Side-chain swaps in a minibinder against a Bacteroidota aldo/keto reductase

A tryptophan, on a loop just beyond a β-strand, marked the site on the target, an aldo/keto reductase from Bacteroidota. The structures described here were predicted, and every binding outcome was computed from them rather than measured.

Target sequence: MNYRVFGKTGFKASEVSLGTWQLGSKWGDPFDEQVAMNTLQAAYEQGVNLIDTADIYQDGMSEHTVGKFLKGKKDKVFVVTKCGRKLNPHVSAGYNEENIVKFVDASLKNMDVDSLDLVLLHCPPTEVYRNPEIFYVLDKLKRQGKICHYGVSVEKVDEALEALNYDISAIEVIFNMFRLKPAEELFPKASKQNVGIIVRVPLASGLLTGKILRRNNIWKS

Starting minibinder, 91 residues: SRRSSLVAILRQLVELLQYIFDFKENGKPVSVSEVIKILVEIAQEVRRFVPKDNVSAVVVVEDEDLSFFLNLPDEEIKEEISALSSVLRSQ

Predicted complex (target, then binder):
Amino acid sequence: MNYRVFGKTGFKASEVSLGTWQLGSKWGDPFDEQVAMNTLQAAYEQGVNLIDTADIYQDGMSEHTVGKFLKGKKDKVFVVTKCGRKLNPHVSAGYNEENIVKFVDASLKNMDVDSLDLVLLHCPPTEVYRNPEIFYVLDKLKRQGKICHYGVSVEKVDEALEALNYDISAIEVIFNMFRLKPAEELFPKASKQNVGIIVRVPLASGLLTGKILRRNNIWKS
Amino acid sequence: SRRSSLVAILRQLVELLQYIFDFKENGKPVSVSEVIKILVEIAQEVRRFVPKDNVSAVVVVEDEDLSFFLNLPDEEIKEEISALSSVLRSQ
């Protein structure tokens, strides 16, 4: 496993992170905490020290289990969590100080920690990236010591580019290996600002399956 | 090169699918530790595909990828191995 400083966070992160969307819910079975703990432990034994979770994953059980896993190793493991997707409806008007503080406080309690290492806005509506008030709330939470760093998870490169106007520490993106244009603009700009990149490559959606690869004729390009 | 990095990822994916198929065919329980090890190895190859000018990039391996592959019918696993092997042979 190779380790590098993760942007301006100063954390020496593994090049691989464990996602926790389906943590403990194997093969269509209900959530099993022991399976969740075994999965976290297996990744840790492979040298993974960065965990990617969110407040909505497994109805909060992923975040809660990660909090249990951190006991006795909090200084060795960096946790990325996310907020905003608890809003119903999920609209830009719901992104305000009251709600963001409520979500961060719930994650602190759920993980039984005094501070969150990194909080991402979880693919909010596009208008939120243009609202400086939300980023001022995140700065306030950082000054209060409730979060160490903040950033964004995005669906569009333009959203990531808007977020680079603020003092973010990280951007999470879905990497499309068949369309590299986002990498040509975003990654150099993020690198110049010492902003960490978290890359998701969806294997389970069939993006990298032989059926999709043959259908798209990527070898003829 | 983009093509050589994609070839390396596709080889690792064939190895994962073959591993899952061999465990299912032999009636052995799938080891969480062994599948996480293979998924981490795939993610390491994907990381080499990300541009080097961003040295702080981290690749996420998902537990969903484990559940998806483990729940594939044997016939679909064989189809995916065949399809991916065909793409690799066209090199």
């Amino acid at each position: 496993m190779n380790y590098r400083v993760f942007g301006k966070t100063g954390f020496k992160a593994s090049e691989v992170s464990l996602g926790t969307w389906q943590l403990g819910s194997k093969w269509g079975d209900p959530f099993d905490e022991q399976v969740a703990m075994n999965t976290l432990q297996a990744a840790y034994e492979q040298g993974v020290n960065l965990i990617d979770t969110a407040d909505i994953y497994q109805d909060g059980m992923s975040e809660h289990t990660v909090g249990k896993f951190l006991k006795g190793k909090k200084d060795k493991v960096f946790v990325v969590t996310k907020c905003g997707r608890k809003l119903n409806p999920h609209v830009s008007a719901g992104y305000n100080e009251e709600n963001i503080v409520k979500f961060v406080d719930a994650s602190l309690k759920n993980m039984d920690v005094d501070s969150l290492d990194l909080v991402l806005l979880h693919c909010p509506p596009t208008e939120v990236y243009r609202n400086p008030e939300i980023f001022y709330v995140l700065d306030k939470l950082k000054r209060q010591g409730k979060i160490c760093h903040y950033g964004v998870s995005v669906e569009k490169v333009d959203e990531a580019l808007e977020a680079l106007n603020y003092d973010i520490s990280a951007i999470e993106v879905i990497f499309n290996m068949f369309r590299l244009k986002p990498a040509e603009e975003l990654f150099p700009k993020a690198s110049k600002q010492n902003v960490g990149i978290i890359v998701r490559v969806p294997l389970a959606s069939g993006l990298l399956t032989g059926k999709i690869l043959r259908r798209n004729n990527i070898w003829k390009s | 090169s983009r093509r050589s990095s994609l070839v390396a990822i596709l080889r690792q994916l064939v190895e994962l699918l073959q591993y899952i198929f061999d465990f299912k065919e032999n009636g052995k329980p799938v080891s969480v530790s062994e599948v996480i090890k293979i998924l981490v190895e795939i993610a390491q190859e994907v990381r080499r595909f990300v541009p080097k000018d961003n040295v702080s990039a981290v690749v996420v391996v998902e537990d969903e990828d484990l559940s998806f592959f483990l729940n594939l019918p044997d016939e679909e696993i064989k189809e995916e191995i065949s399809a991916l092997s065909s793409v690799l042979r066209s090199q």

In the starting model, binder residues 58 to 62 formed a strand between the target strands bearing Ser17 and Val199, with the binder's helices making further contacts. Each step altered the best design so far.

In the first step, the Gln91Gly variant was predicted to bind about as well as the starting design. The binder's terminal glutamine had rested against target Trp219, which glycine only grazed. That contact apparently contributed little, and the swap was not kept.

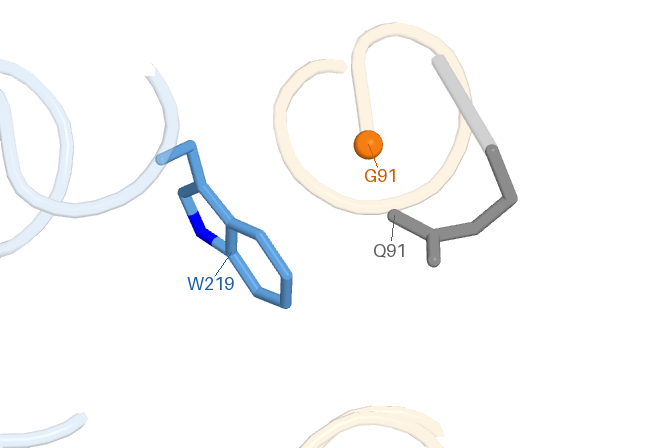
Gln91Gly beside target Trp219, with the old side chain gray, the new one orange and target residues blue. Only one of the repeated predictions is pictured each time, with dashes for its possible hydrogen bonds; the description keeps to bonds found in a majority of the models.

Asp63Ala was expected to strengthen the complex. In the binder's third helix, aspartate had touched target Gln22 and Leu23 and hydrogen-bonded to the Leu23 backbone. Alanine stayed against Leu23 and made a main-chain hydrogen bond with target Gly19, while binder Glu64 gained one with target Trp21. Binder Leu66 and Asn71 also reached target Thr39 and Lys26, respectively. A small, uncharged side chain may have let the backbones settle together. This became the best design so far.

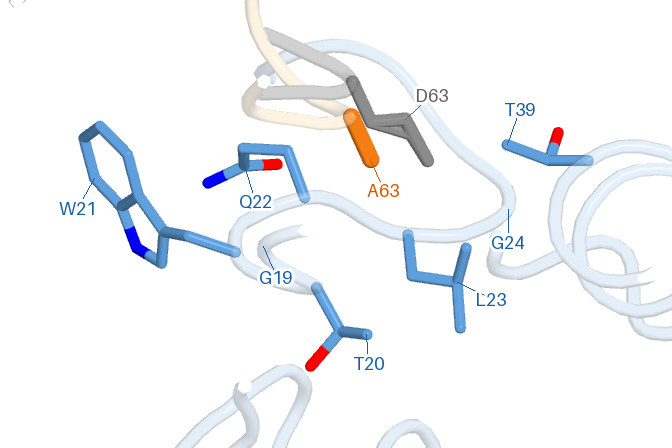
Asp63Ala with target residues Gly19 to Gly24 and Thr39.

With Leu72Gly, the modelled interaction lost strength, and leucine was retained. Neither residue at this binder loop position touched the target steadily. Elsewhere, binder Ile36 and Val40 lost contact with target Thr39 and Val16, although binder Glu80 gained a salt bridge to target Arg214. Glycine's flexibility may have unsettled the binder's own fold.

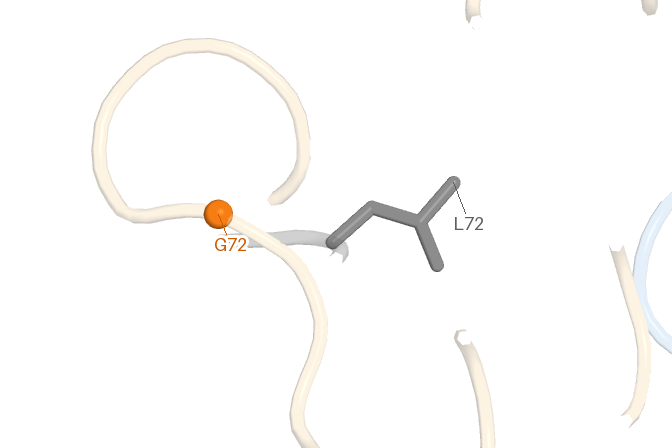
Leu72Gly, with no target residue near enough to be drawn.

The predicted grip of the Pro51Arg/Val61Leu variant tightened. Arginine in the binder loop gave up proline's contact with target Phe187. Leucine in the strand lost valine's contact with target Val16 but preserved the main-chain bonds to Ser17 and Gly19. Meanwhile, binder Arg47 gained a salt bridge to target Glu15, and binder Glu62 a hydrogen bond to the backbone of target Thr20. These indirect gains might explain the result, though neither swap could be credited alone. Both were carried forward.

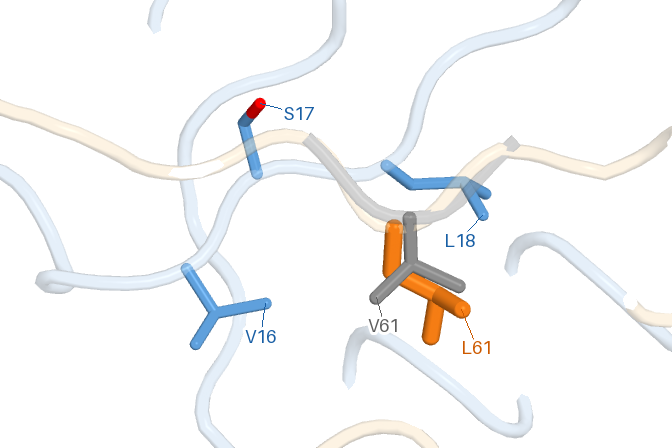
Val61Leu beside target Val16, Ser17 and Leu18.

The sequence containing Ser67Asn was computed to bind more tightly. From the third helix, serine had hydrogen-bonded to the backbone of target Ser25 and Trp27, whereas asparagine bonded to that of Gln22 and Ser25. Its longer amide side chain perhaps matched the spacing of this loop better. The swap joined the best design so far.

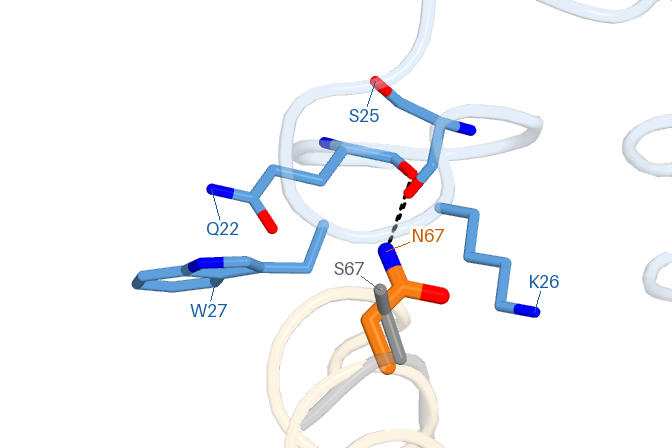
Ser67Asn with target Gln22, Ser25, Lys26 and Trp27.

Against the best design so far, Val60Thr was predicted to be an equally good binder. Threonine, similar in shape to valine, kept the strand's main-chain bond to target Val199 and its contact with Arg200, and added a hydrogen bond to target Ser17. That bond may only have repaid the cost of taking a hydroxyl out of water. Valine stayed.

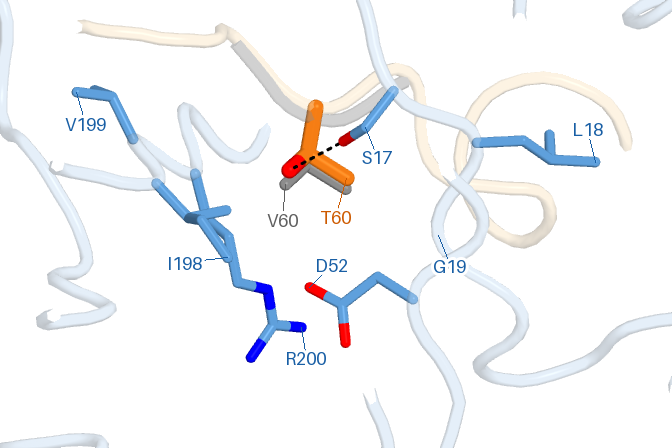
Val60Thr among target residues including Ser17, Val199 and Arg200.

Leu39Trp/Glu80Tyr was expected to weaken the complex. Both original residues had only skimmed the target. Tryptophan in the second helix now pressed against target Leu203, and tyrosine in the fourth against target Leu208 and Leu213, but binder Asp65 lost its contact with Leu203. The added bulk may have displaced existing packing, and the pair was dropped.

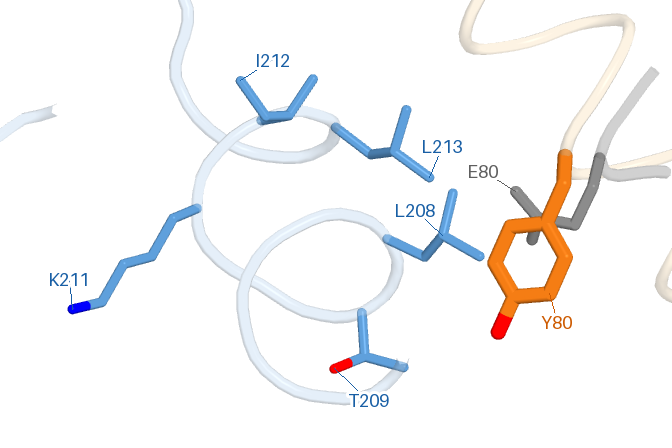
Glu80Tyr near target Leu208, Thr209, Lys211, Ile212 and Leu213.

The modelled interaction of Val60Thr/Asn71Tyr lost strength, and neither swap was kept. Threonine again bonded to target Ser17, and tyrosine in the third helix lay against target Lys26 as asparagine had. Binder Glu62, however, lost its bond to the backbone of target Thr20. Since Val60Thr alone had been neutral, the tyrosine or the combination was the likely cause.

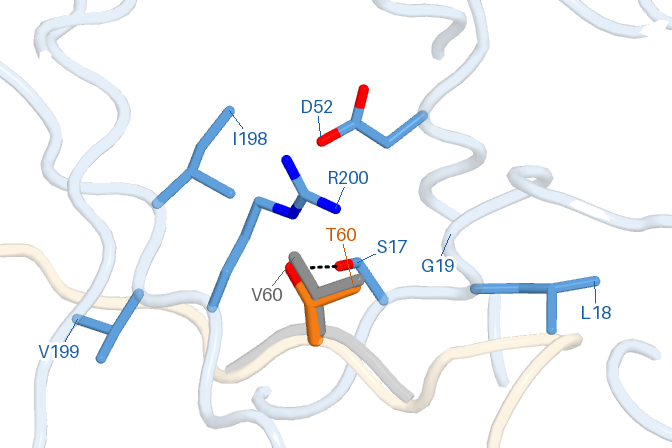
Val60Thr, from the paired swap, with target residues including Ser17, Asp52 and Arg200.

With Asp53Asn, the predicted grip loosened, so aspartate remained. This binder loop residue had only brushed target Pro188, and asparagine made similarly faint contact with target Phe187 and Ser191. The swap removed a negative charge, but the contacts, including some gained elsewhere, did not explain the decline.

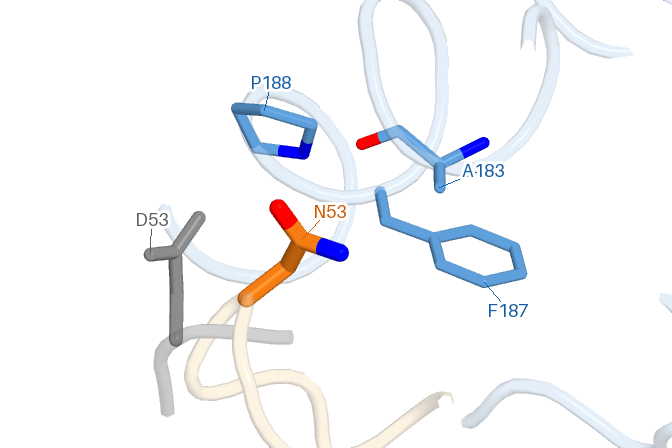
Asp53Asn near target Ala183, Phe187 and Pro188.

The sequence containing Lys37Tyr was computed to bind more loosely and was set aside. Both side chains leaned from the second helix onto target Gln46, so the contacts offered no clear cause. A flexible, charged lysine may suit that polar neighbour better than a rigid ring.

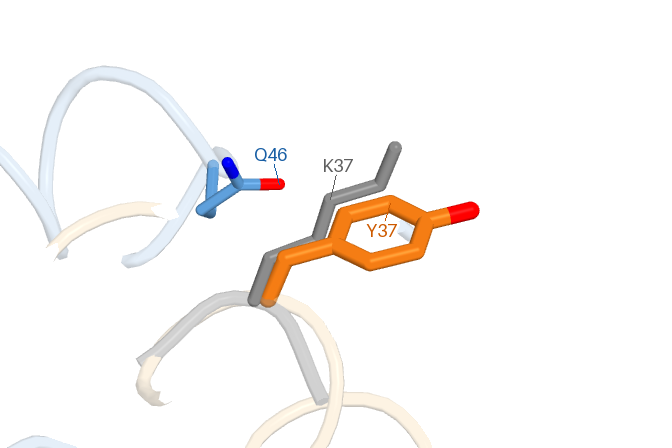
Lys37Tyr beside target Gln46.

Compared with the best design so far, Arg47Gln/Asn67Asp was predicted to be the weaker binder. In the second helix, glutamine removed a positive charge near target Arg4 but traded the salt bridge with target Glu15 for a bond to its backbone. Aspartate, lacking asparagine's hydrogen-bond donor, lost the bonds to target Gln22 and Ser25. Either loss could have mattered, and both swaps were discarded.

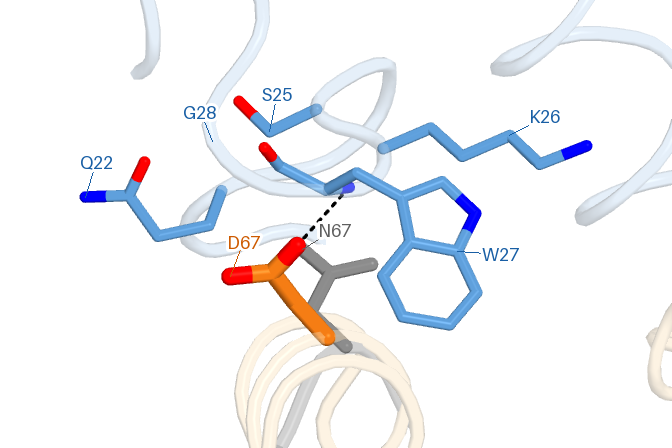
Asn67Asp with target Gln22 and Ser25 to Gly28.

Phe49Tyr was expected to leave the strength of the complex about unchanged. Phenylalanine in the second helix had touched target Met177. Tyrosine also reached target Phe175 and Leu180 and hydrogen-bonded to the Met177 backbone. The extra contacts brought no evident benefit, and phenylalanine was retained.

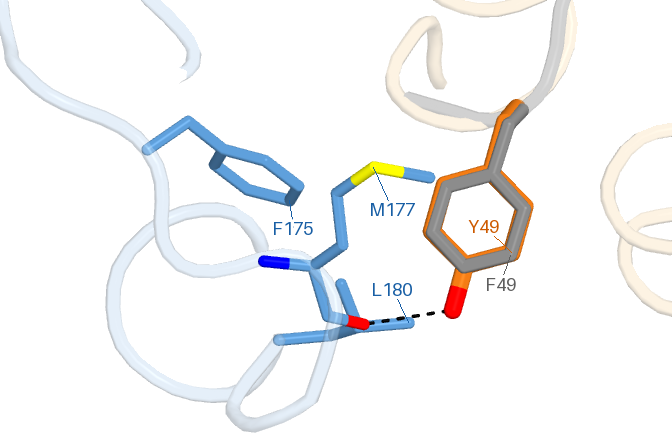
Phe49Tyr with target Phe175, Met177 and Leu180.

The modelled interaction of Glu79Arg roughly kept the strength of the best design so far. Reversing this charge in the fourth helix removed a salt bridge to target Lys211 and left arginine without a lasting partner on the target. The bridge therefore seemed dispensable, though the swap was not adopted.

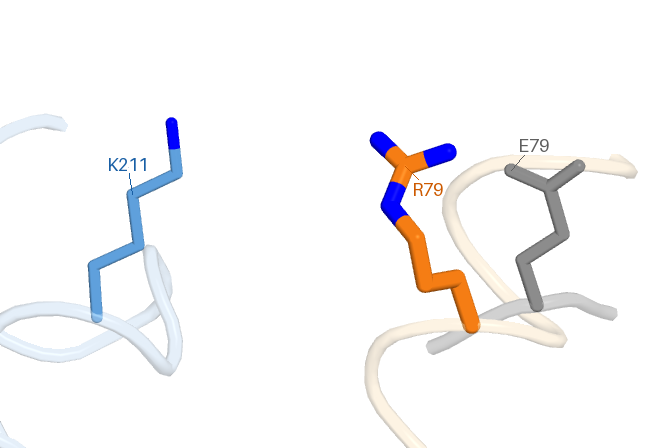
Glu79Arg near target Lys211.

The predicted grip of Val46Trp/Glu62His loosened greatly. Tryptophan in the second helix extended valine's contact with target Val201 to Leu203 and Leu207. In the strand, histidine remained against target Gly19 and Trp21 but lost glutamate's salt bridge to target Arg200 and its bond to the Thr20 backbone. Binder Glu64 paired with Arg200 instead. The lost polar contacts, crowding by tryptophan, or both may have been responsible, and the pair was rejected.

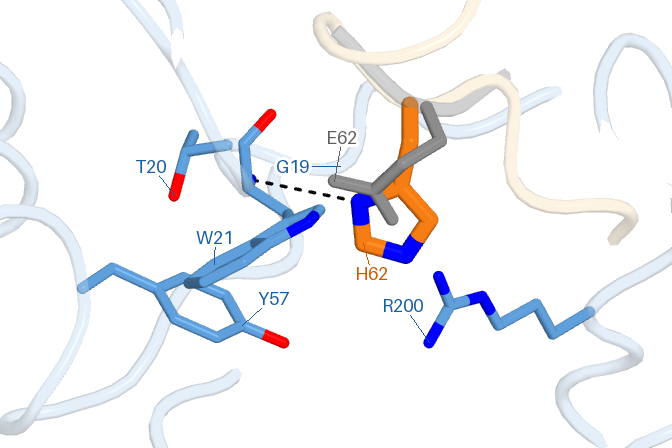
Glu62His with target Gly19, Thr20, Trp21, Tyr57 and Arg200.

The sequence containing Val59Tyr was computed to bind more loosely. Tyrosine preserved the strand's main-chain bonds to target Glu15 and Ser17 and added contact with target Val199. Compact, β-branched valine favors strand geometry and perhaps fitted between the target strands with less strain. It stayed in place.

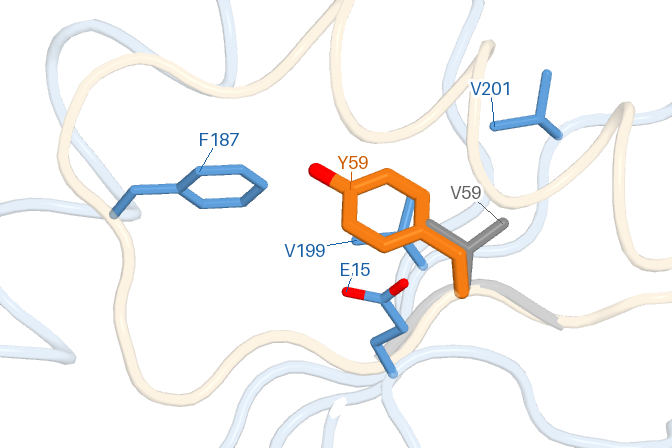
Val59Tyr with target Glu15, Phe187, Val199 and Val201.

Relative to the best design so far, Ala43Pro/Phe49Ile was predicted to be a far weaker binder and was not kept. Proline still met target Val16, and isoleucine held on to target Met177 while adding Leu180. Along the same helix, binder Ile36 shifted from target Thr39 to Gln46. Proline lacks the backbone hydrogen that helices rely on and may have distorted this one, although its effect was not isolated.

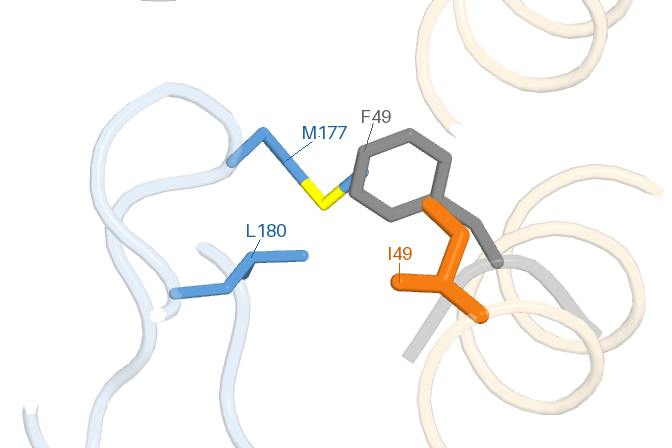
Phe49Ile beside target Met177 and Leu180.

Lys52Phe/Asn54His was expected to leave the complex about as strong as before. These binder loop positions had scarcely reached the target. Phenylalanine now nestled against target Phe187 and Val199, and the histidine backbone bonded to target Ser191. However, binder Val58 lost its packing against target Val16 and Ser17, so gains and losses may have cancelled. Neither swap was carried forward.

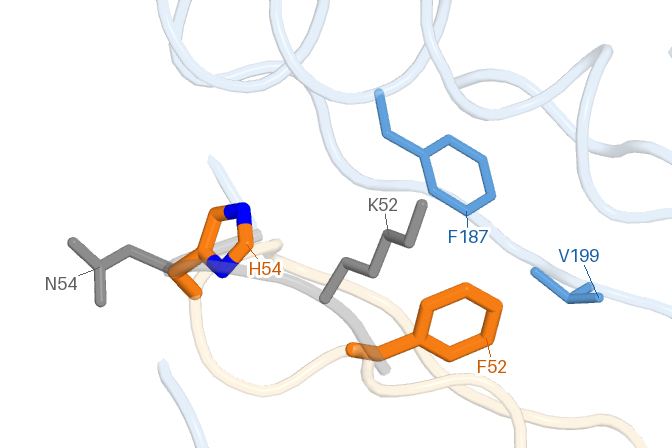
Lys52Phe/Asn54His near target Phe187 and Val199, with the old binder laid onto the new pose.

With Glu64Phe, the modelled interaction lost strength, and glutamate was retained. The ring, in the third helix, preserved contacts with target Trp21 and Gln22 and added Trp27 and Ala204. Elsewhere, binder Arg51 came close to the like-charged target Arg4. That repulsion or the loss of glutamate's charge may have outweighed the added packing.

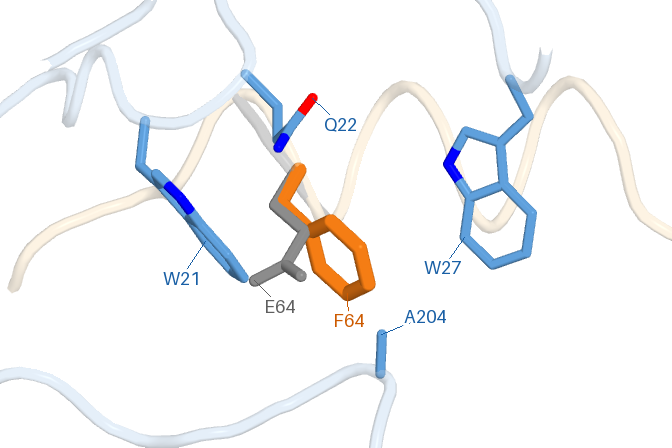
Glu64Phe with target Trp21, Gln22, Trp27 and Ala204.

The best design overall carried Pro51Arg/Val61Leu/Asp63Ala/Ser67Asn. It was predicted to bind far better than the starting design, and its interface was modelled with confidence.

Final sequence: SRRSSLVAILRQLVELLQYIFDFKENGKPVSVSEVIKILVEIAQEVRRFVRKDNVSAVVVLEAEDLNFFLNLPDEEIKEEISALSSVLRSQ

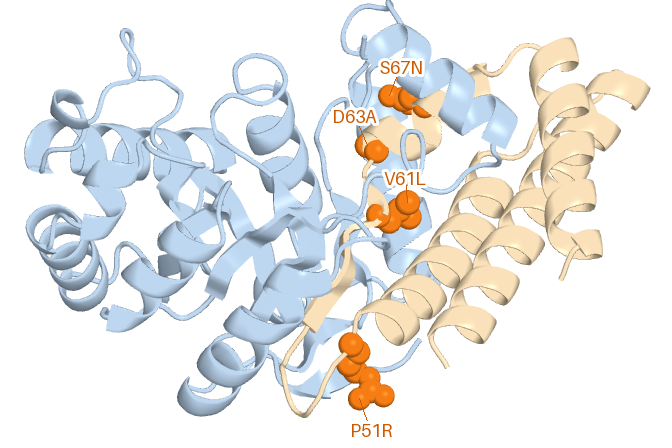
The whole final complex, with the target pale blue, the binder pale orange and side chains that differ from the start as orange spheres.

Overall, the predictions favored a binder strand at positions 58 to 61 that paired its backbone with target Glu15, Ser17 and Gly19 on one side and Ile197 and Val199 on the other. Aliphatic side chains suited it, including valine at 59 and leucine at 61, the latter introduced only together with Arg51; threonine was tolerated at 60. Against the target's Trp21 loop, the clearest preferences were for small, uncharged alanine at binder position 63, a hydrogen-bonding amide at 67, and glutamate over phenylalanine at 64. The favored design also paired binder Glu62 with target Arg200 and binder Arg47 with target Glu15, although neither binder residue was swapped alone.

Binder positions 49, 79 and 91 each tolerated a swap. The predictions disfavored glycine at 72, asparagine at 53, tyrosine at 37 or 59 and, less certainly, proline within the second helix. No variant that introduced an aromatic side chain improved predicted binding, which suggested that this target rewarded close backbone pairing and well-placed polar groups more than added bulk.